# Reshaping a nanobody's interface with a UPF0102 protein

The surface covered by this nanobody runs along the edge of a β-sheet near the target's C-terminus and onto a neighbouring loop and helix, mixing exposed hydrophobic side chains with acidic ones. The target is the UPF0102 protein DCF89_09415 from Flavobacteriales, or possibly one domain of it. All structures and outcomes here were computed, and none was measured.

Target: MTRKSAHIAIGRKGEIIALEHLRRQGHEILTTNWRHGKGELDIVSTMDQFIIITEVKTRSDSKYGEPHEDVDNRKQELLEETAEAYVNENCIDLELRFDIISITLQPQLLIDHIEDAF

Starting nanobody: EVQLVESGGGQVETGGSLRLSCQASGSISSIYPTAWFRQRPGKEREFVATIRNKDDRTTYGSSVKGRFTISRDNAKSTVYLQMNSLKPEDTAVYYCYAFYSGGDSWGQGTQVTVSS

Predicted structure:
């Protein structure tokens, strides 16, 4: 397995784990990997009168960081813009909430969920 | 590339206070941590507090609400956790977390021990 293929597989595993976590917490999943312009929403769900956008970060173990291309705060702005497009296109009149789920696979599975993170 | 360094841990008696700090360092010092987690002995890691980047809104785990306060100093790329009315159950390794374009980062953790 190449490094690129392993990274993609790790990300897919993390998204599956995050979906199960959200469902256990009571979320209703509306869509995944929703794209608009340059943005992508990893998981869109609803619970308690919110539309919840969850960004999933997955690492193979606690020693490794994710590959780095840009280190700045523009990710949050892009996600907010993309989420506004989603609710406008779907005529949704609920408040947006942005969550982060950080998943570490090894040496043991850790699921770290930050509600209303930005 | 972004490194998070926790400090301020240590031993304190029940009812005491500690202040933890987490500073982002490396090539981009304007990135700062957004959250604290902890891992108590024999337990899974759990959420403690977060501070929202754009407006400083805070959210706390139920076990610490009312006793802990998260805050930040953007000029120092630092996030703080003020821990008051400490209990033996607060004994844990405390970790800070930052989210940014290109990834996320965890600190290595700082030990807090609350003696009876």
């Amino acid at each position: 397995m190449t490094r690129k293929s392993a990274h993609i597989a790790i990300g897919r595993k993390g998204e599956i784990i995050a979906l199960e976590h959200l469902r256990r917490q009571g979320h209703e999943i509306l869509t995944t990997n929703w794209r608009h312009g340059k943005g992508e929403l990893d998981i869109v769900s609803t619970m308690d009168q919110f539309i919840i956008i969850t960004e999933v970060k997955t690492r193979s173990d606690s020693k490794y960081g994710e590959p780095h291309e840009d280190v700045d705060n523009r990710k949050q702005e892009l996600l907010e813009e993309t989420a506004e497009a989603y609710v406008n296109e779907n005529c949704i009149d609920l408040e947006l909430r942005f969550d982060i789920i950080s998943i570490t696979l090894q040496p043991q599975l850790l699921i770290d969920h930050i509600e209303d993170a930005f | 590339e972004v490194q998070l360094v926790e400090s301020g841990g240590g031993q304190v008696e029940t009812g005491g206070s500690l202040r933890l700090s987490c500073q982002a360092s490396g090539s981009i010092s304007s990135i700062y941590p957004t959250a604290w987690f902890r891992q108590r002995p024999g337990k899974e890691r759990e959420f403690v507090a977060t501070i929202r980047n754009k407006d400083d809104r805070t959210t706390y785990g139920s076990s610490v609400k009312g006793r802990f306060t998260i805050s930040r100093d953007n000029a120092k790329s630092t996030v703080y956790l003020q821990m008051n009315s400490l209990k033996p159950e607060d004994t844990a390794v405390y970790y800070c977390y930052a989210f940014y374009s290109g990834g996320d980062s965890w600190g290595q953790g700082t030990q807090v021990t609350v003696s009876s």

Numbering is sequential along each chain and follows no antibody scheme. Mutations always belong to the binder, and the residues they contact belong to the target.

At the start, the binder's Ala35, Phe37, Thr50 and Tyr97 gathered around the target's Ile114. Framework Arg45 paired with Asp112, basic residues in CDR2 reached Asp116 and Glu80, and CDR3 lay against the target's loop from Asp70 to Asp72. Each round mutated the working design, the best one so far.

## Round 1: P33A, R52K, K54R

Pro33 in CDR1 had no steady contact. In CDR2, Arg52 formed a salt bridge with the target's Asp116 and rested on Ala117 and Phe118, while Lys54 paired with Glu80.

Our model suggested that these mutations greatly hindered recognition of the target, so the starting design stayed. No reliable bound structure emerged. Both CDR2 charges were conserved, so shape or loop flexibility may have mattered, but the contacts gave no explanation.

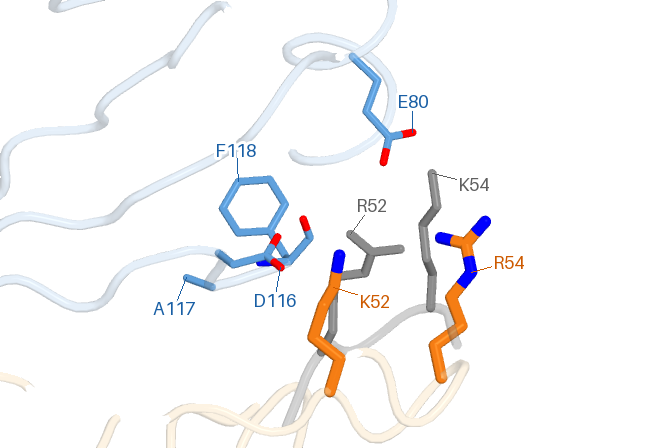
R52K and K54R near the target's Glu80, Asp116 and Phe118, with old side chains gray, new ones orange and target residues blue. The close-ups each come from a single predicted structure, whose polar contacts are dashed; the discussion ignores those that don't recur across predictions.

## Round 2: I51V, K54R, F99Y

Ile51 in CDR2 only grazed the target's Ala117, and Lys54 paired with Glu80. Phe99 in CDR3 lay against Glu55, Lys57, Ile100 and Phe118.

In predicted binding, the advantage went to the variant, which became the working design. Tyr99 kept the packing and added a hydrogen bond to Glu55, plausibly because its hydroxyl suited that partly polar site. Arg54 preserved the salt bridge, and Val51 made no steady contact. The binder's Tyr32 and Pro33 also gained contacts, while Asn53 lost its bond to Gln76. No single mutation could be credited.

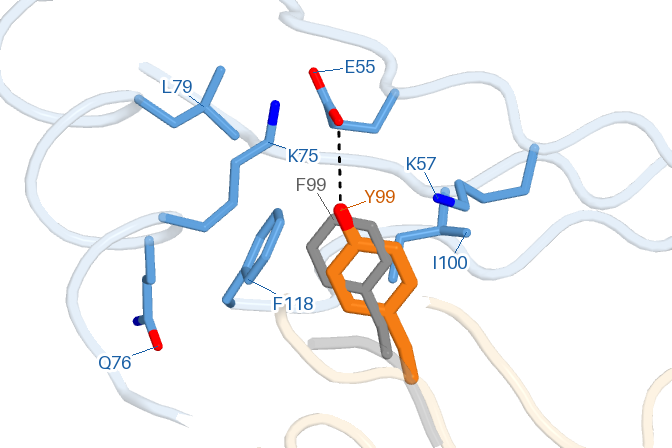
F99Y among the target's Glu55, Lys57, Ile100 and Phe118.

## Round 3: R52K, R54K, Y99N

Arg52 and Arg54 held the salt bridges to the target's Asp116 and Glu80. Tyr99 bonded to Glu55 and covered Lys57, Ile100 and Phe118.

These mutations likely made the nanobody a much looser binder than the working design, and were dropped. The model could not place the variant with confidence. Removing the ring while altering both salt bridges may have left too little support for this arrangement.

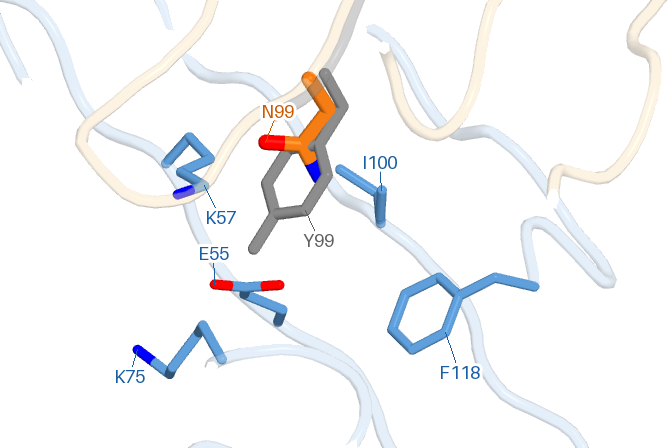
Y99N near the target's Glu55, Lys57, Ile100 and Phe118.

## Round 4: R52H, N53S, Y99I

Arg52 paired with the target's Asp116, its neighbour Asn53 had no lasting partner, and Tyr99 occupied the site beside Glu55.

The trio rendered the binder far less potent at binding in the model and was discarded, with no convincing complex found. Histidine is shorter than arginine and mostly neutral, so it probably could not sustain the salt bridge. Isoleucine also lacks tyrosine's hydroxyl.

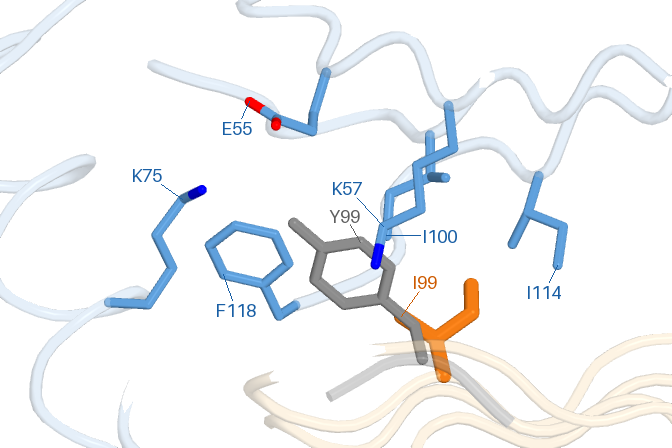
Y99I beside the target's Glu55, Lys57, Ile100 and Phe118.

## Round 5: A35V, Y97V, Y100L

Ala35 in CDR1 brushed the target's Ile114. In CDR3, Tyr97 leaned on Ser102 and Ile114, and Tyr100 on Val71.

The computed outcome was a large loss of binding, and the working design stood. The binding mode became uncertain. All three replacements were hydrophobic, but valine at 97 probably lacked the reach of a ring lying across Ile114.

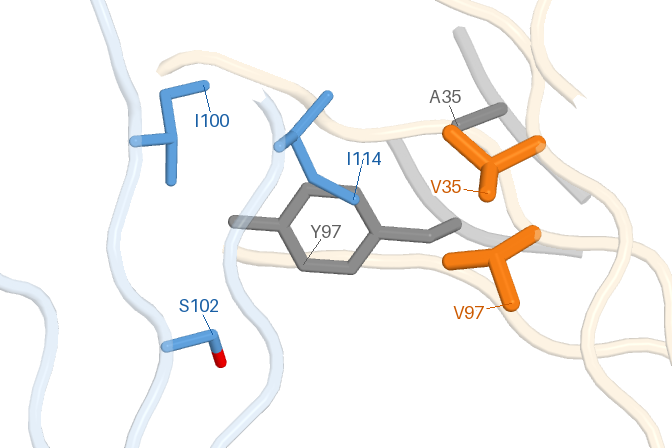
Y97V and A35V near the target's Ile100, Ser102 and Ile114.

## Round 6: S30V, A35P, S101G

In CDR1, Ser30 lightly touched the target's Val71, as Ala35 did Ile114. Ser101 in CDR3 hydrogen-bonded to the backbone of Asp70 and Asp72 and to the Asp72 side chain, and met Lys75.

Our model suggested that this set severely hindered recognition, and it was rejected. No dependable pose remained. Glycine removed a hydroxyl suited to that polar loop, and proline may have distorted the strand carrying position 35.

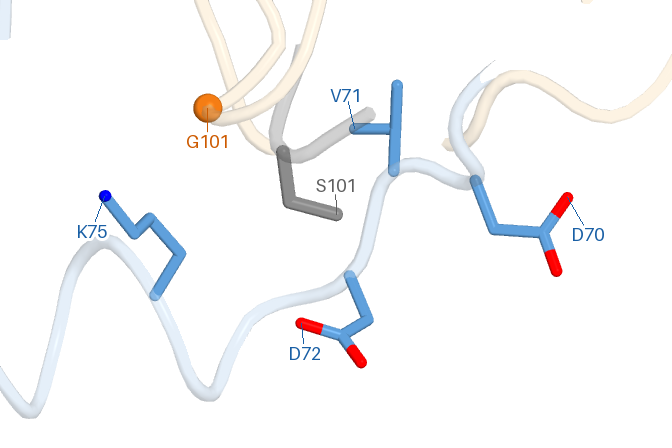
S101G beside the target's Asp70, Val71, Asp72 and Lys75.

## Round 7: Y32L, N53T, Y100L

Tyr32 in CDR1 hydrogen-bonded to the backbone of the target's Asp72 and Asn73 and sat against Asn73 and Gln76. Asn53 had no steady contact, and Tyr100 rested on Val71.

Predicted binding gave a wide advantage to the working design, which was kept. The variant had no well-defined placement. Trading two flat rings for branched leucines may have spoiled the fit along this target loop.

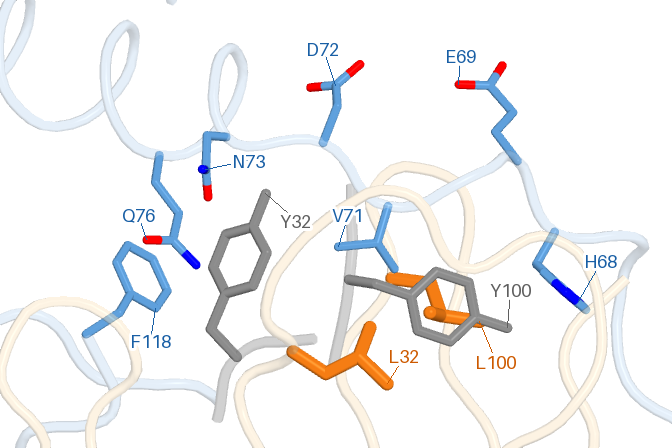
Y32L and Y100L near the target's Val71, Asp72, Asn73 and Gln76.

## Round 8: Y32H, A35M, T50A

Tyr32 lay against the target's Asn73 and Gln76. Thr50 in CDR2 packed against Ile114, which Ala35 just reached.

These mutations likely made a far looser binder and were not kept. The modelled complex was unreliable. Histidine offered a smaller, more polar ring, while methionine may have crowded Ile114 and alanine withdrawn packing from it.

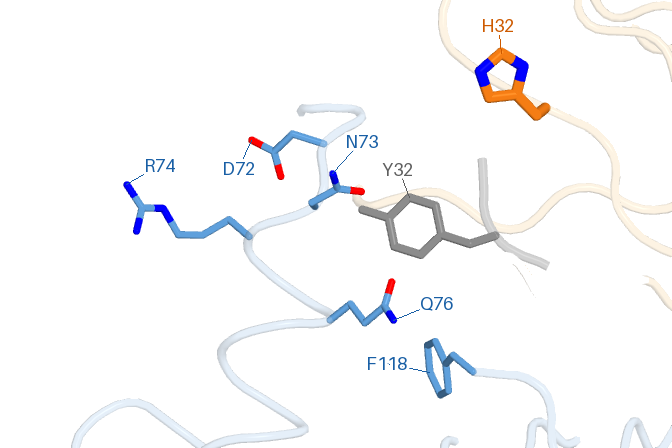
Y32H, laid onto the earlier design's pose, near the target's Asp72, Asn73 and Gln76.

## Round 9: P33A, R52K, Y99N

Pro33 by now touched the target's Ile100, Ile114 and Ala117. Arg52 paired with Asp116 and lay on Ala117 and Phe118, and Tyr99 still bonded to Glu55.

The combination rendered the binder more potent at binding in the model, and it became the working design. The pose shifted. Ala33 touched only Ala117, Lys52 kept the Asp116 salt bridge and bonded to the Phe118 backbone, and Asn99 bonded to the Ala117 backbone. The binder's Phe37 gained His113, and Phe47 and Thr50 engaged Glu115, while Thr50 left Ile114 and Tyr100 left Val71.

Each mutation had already appeared in a losing set. Shrinking positions 33 and 99 together may have let the binder settle differently against the target's C-terminal segment, showing how much a mutation can depend on its neighbours.

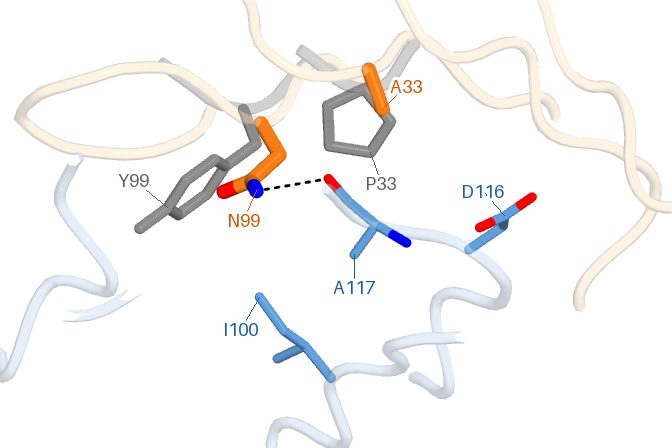
Y99N and P33A, with the old binder laid onto the new pose, near the target's Ile100, Asp116 and Ala117.

## Round 10: Y32R, A33L, R57K

Tyr32 hydrogen-bonded to the target's Asn73 and covered Gln76 and Phe118, and Ala33 met Ala117. Arg57 in CDR2 bridged Glu95 and Asp116 while bonding to the Leu96 backbone.

The predicted outcome was a steep loss of binding, so nothing carried forward. No credible pose was obtained. Lysine probably could not span as many partners as arginine's branched tip, and leucine may have been too bulky beside Ala117.

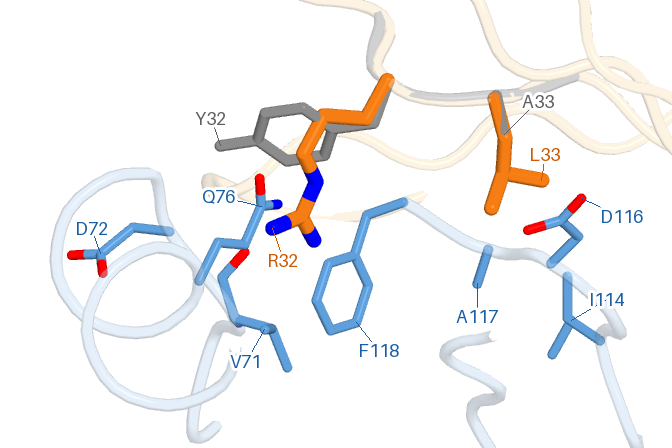
Y32R and A33L, laid onto the earlier design's pose, near the target's Gln76, Ala117 and Phe118.

## Round 11: R57Q, T59A, Y97R

Arg57 linked the target's Glu95, Leu96 and Asp116. Nearby, Thr59 lay on Glu115 and hydrogen-bonded to Asp116, while Tyr97 covered Ile114.

Our model suggested that these changes strongly hindered recognition, and they were set aside. The variant found no settled position. Removing a charge and a hydroxyl probably undermined the network around Asp116, and arginine was likely a poor partner for hydrophobic Ile114.

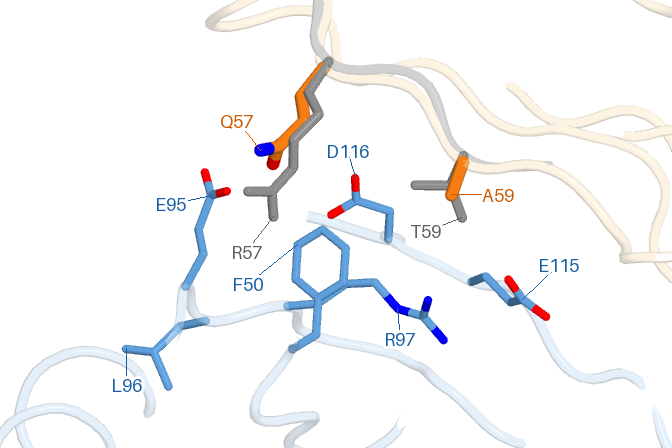
R57Q and T59A, laid onto the earlier design's pose, near the target's Glu95, Leu96, Glu115 and Asp116.

## Round 12: Y32K, T59K, G103A

Tyr32 contacted the target's Asn73, Gln76 and Phe118, and Thr59 contacted Glu115 and Asp116. Gly103 in CDR3 skimmed Asp70.

In computed binding, the working design held a large advantage and remained in place. The variant's pose was unresolved. Extra positive charge was evidently no guarantee near acidic residues, perhaps because flexible lysines replaced a packed ring and a compact hydrogen-bond donor.

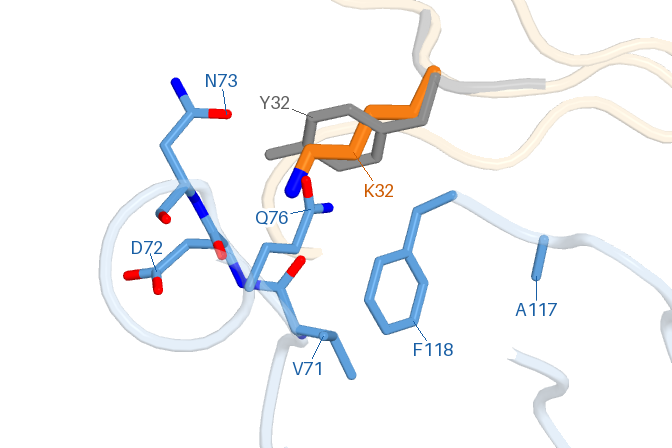
Y32K, laid onto the earlier design's pose, near the target's Asn73, Gln76 and Phe118.

## Round 13: Y32F, K52R, N99S

Tyr32 bonded to the target's Asn73, Lys52 to Asp116 and the Phe118 backbone, and Asn99 to the Ala117 backbone.

These mutations likely made the nanobody a tighter binder, and the variant became the working design. Phe32 gave up the hydrogen bonds but packed against Val71, Gln76 and Phe118, suggesting that the ring mattered more than the hydroxyl. Arg52 retained only the salt bridge, and Ser99 kept the Ala117 bond. The binder's Ser101 and Gly102 gained bonds to the backbone of Asn73 and Val71, respectively. The three mutations' contributions could not be separated.

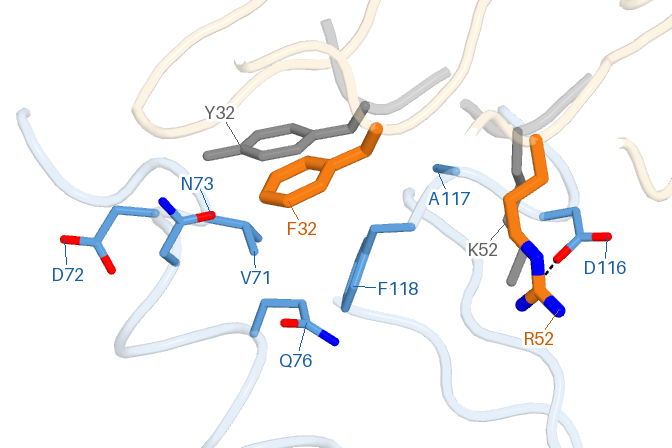
Y32F and K52R near the target's Val71, Gln76, Asp116 and Phe118.

## Round 14: F32L, Y97L, G102A

Phe32 nestled among the target's Val71, Gln76 and Phe118, and Tyr97 lay on Ile114. Gly102 in CDR3 shared a backbone hydrogen bond with Val71.

The set rendered the binder much less potent at binding in the model and was abandoned. No trustworthy complex resulted. Leucine probably could not reproduce either ring's broad face, and alanine may have restricted the backbone at 102.

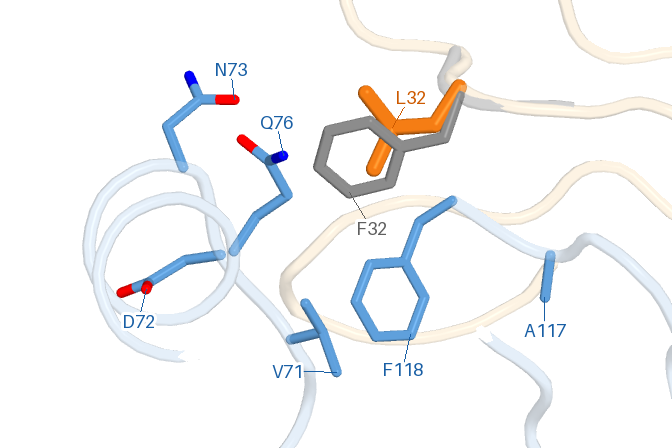
F32L, laid onto the earlier design's pose, near the target's Val71, Gln76 and Phe118.

## Round 15: F32R, A33V, Y97I

Phe32 packed against the target's Val71, Gln76 and Phe118, Ala33 against Ala117, and Tyr97 against Ile114.

The modelled outcome was a major loss of binding, leaving the working design unchanged. The variant could not be placed reliably. Arginine likely suited the largely hydrophobic site poorly, valine may have crowded Ala117, and position 97 again lost its ring.

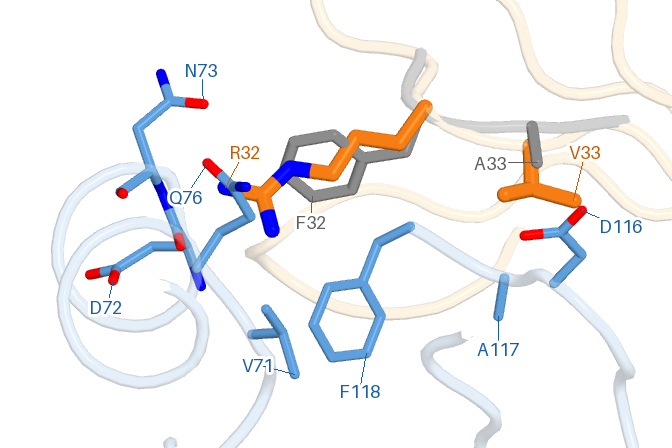
F32R and A33V, laid onto the earlier design's pose, near the target's Val71, Gln76, Ala117 and Phe118.

## Round 16: R52F, S101Q, G103M

Arg52 paired with the target's Asp116, Ser101 bonded to the Asn73 backbone, and Gly103 sat at the edge of Asp70.

Our model suggested that these mutations greatly hindered recognition, and they were discarded. No clear binding mode survived. Phenylalanine cannot form a salt bridge, and the two larger CDR3 side chains may have obstructed close approach to the target's loop.

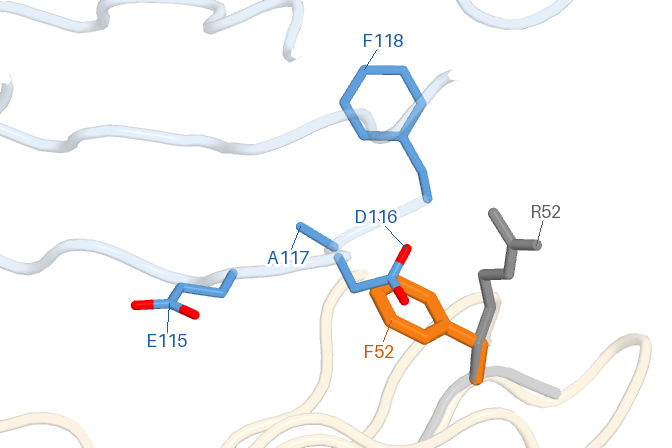
R52F, laid onto the earlier design's pose, near the target's Asp116, Ala117 and Phe118.

## The resulting design

The round 13 design was the best overall, with a confidently modelled interface and far better predicted binding than the start. It carried Y32F, P33A, I51V, K54R and F99S.

Final nanobody: EVQLVESGGGQVETGGSLRLSCQASGSISSIFATAWFRQRPGKEREFVATVRNRDDRTTYGSSVKGRFTISRDNAKSTVYLQMNSLKPEDTAVYYCYASYSGGDSWGQGTQVTVSS

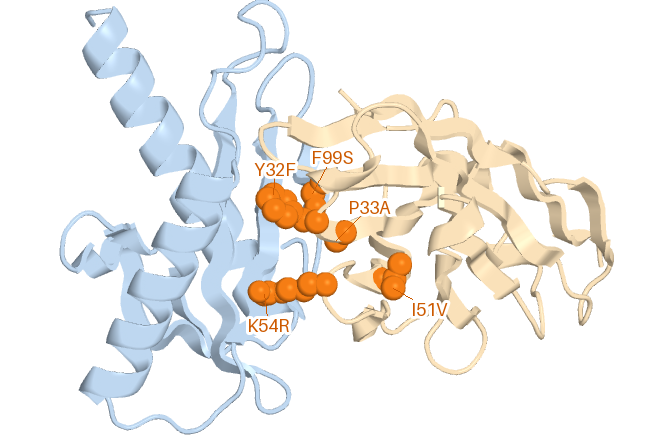
The final complex, with the target pale blue, the binder pale orange and side chains that differ from the start as orange spheres.

## What this target wants from a binder

Because mutations always came in groups, these preferences are inferences. The predictions favor positive charges placed against the target's acids: binder Arg45 at Asp112, Arg54 at Glu80, Arg57 between Glu95 and Asp116, and arginine or, in the right context, lysine at 52 beside Asp116. Threonines at 50 and 59 add hydrogen bonds to Glu115 and Asp116.

They also favor aromatic rings, with binder Phe32 against Val71, Gln76 and Phe118, and Tyr97 on Ile114. Framework Phe37, Phe47 and Trp106 cover the target from Asp112 to Glu115. In the final pose, small residues suit close approaches to the target: Ala33 and Ser99 at Ala117, Ser101 at Asn73 and Gly102 at Val71.

The predictions argue against aliphatic or charged replacements at 32 and 97, neutral residues at 52, replacing Arg57, and added bulk at 35 or from 101 to 103. Changes at 33 and 99 are best judged together, since their predicted effects appeared to depend on the surrounding residues and the pose.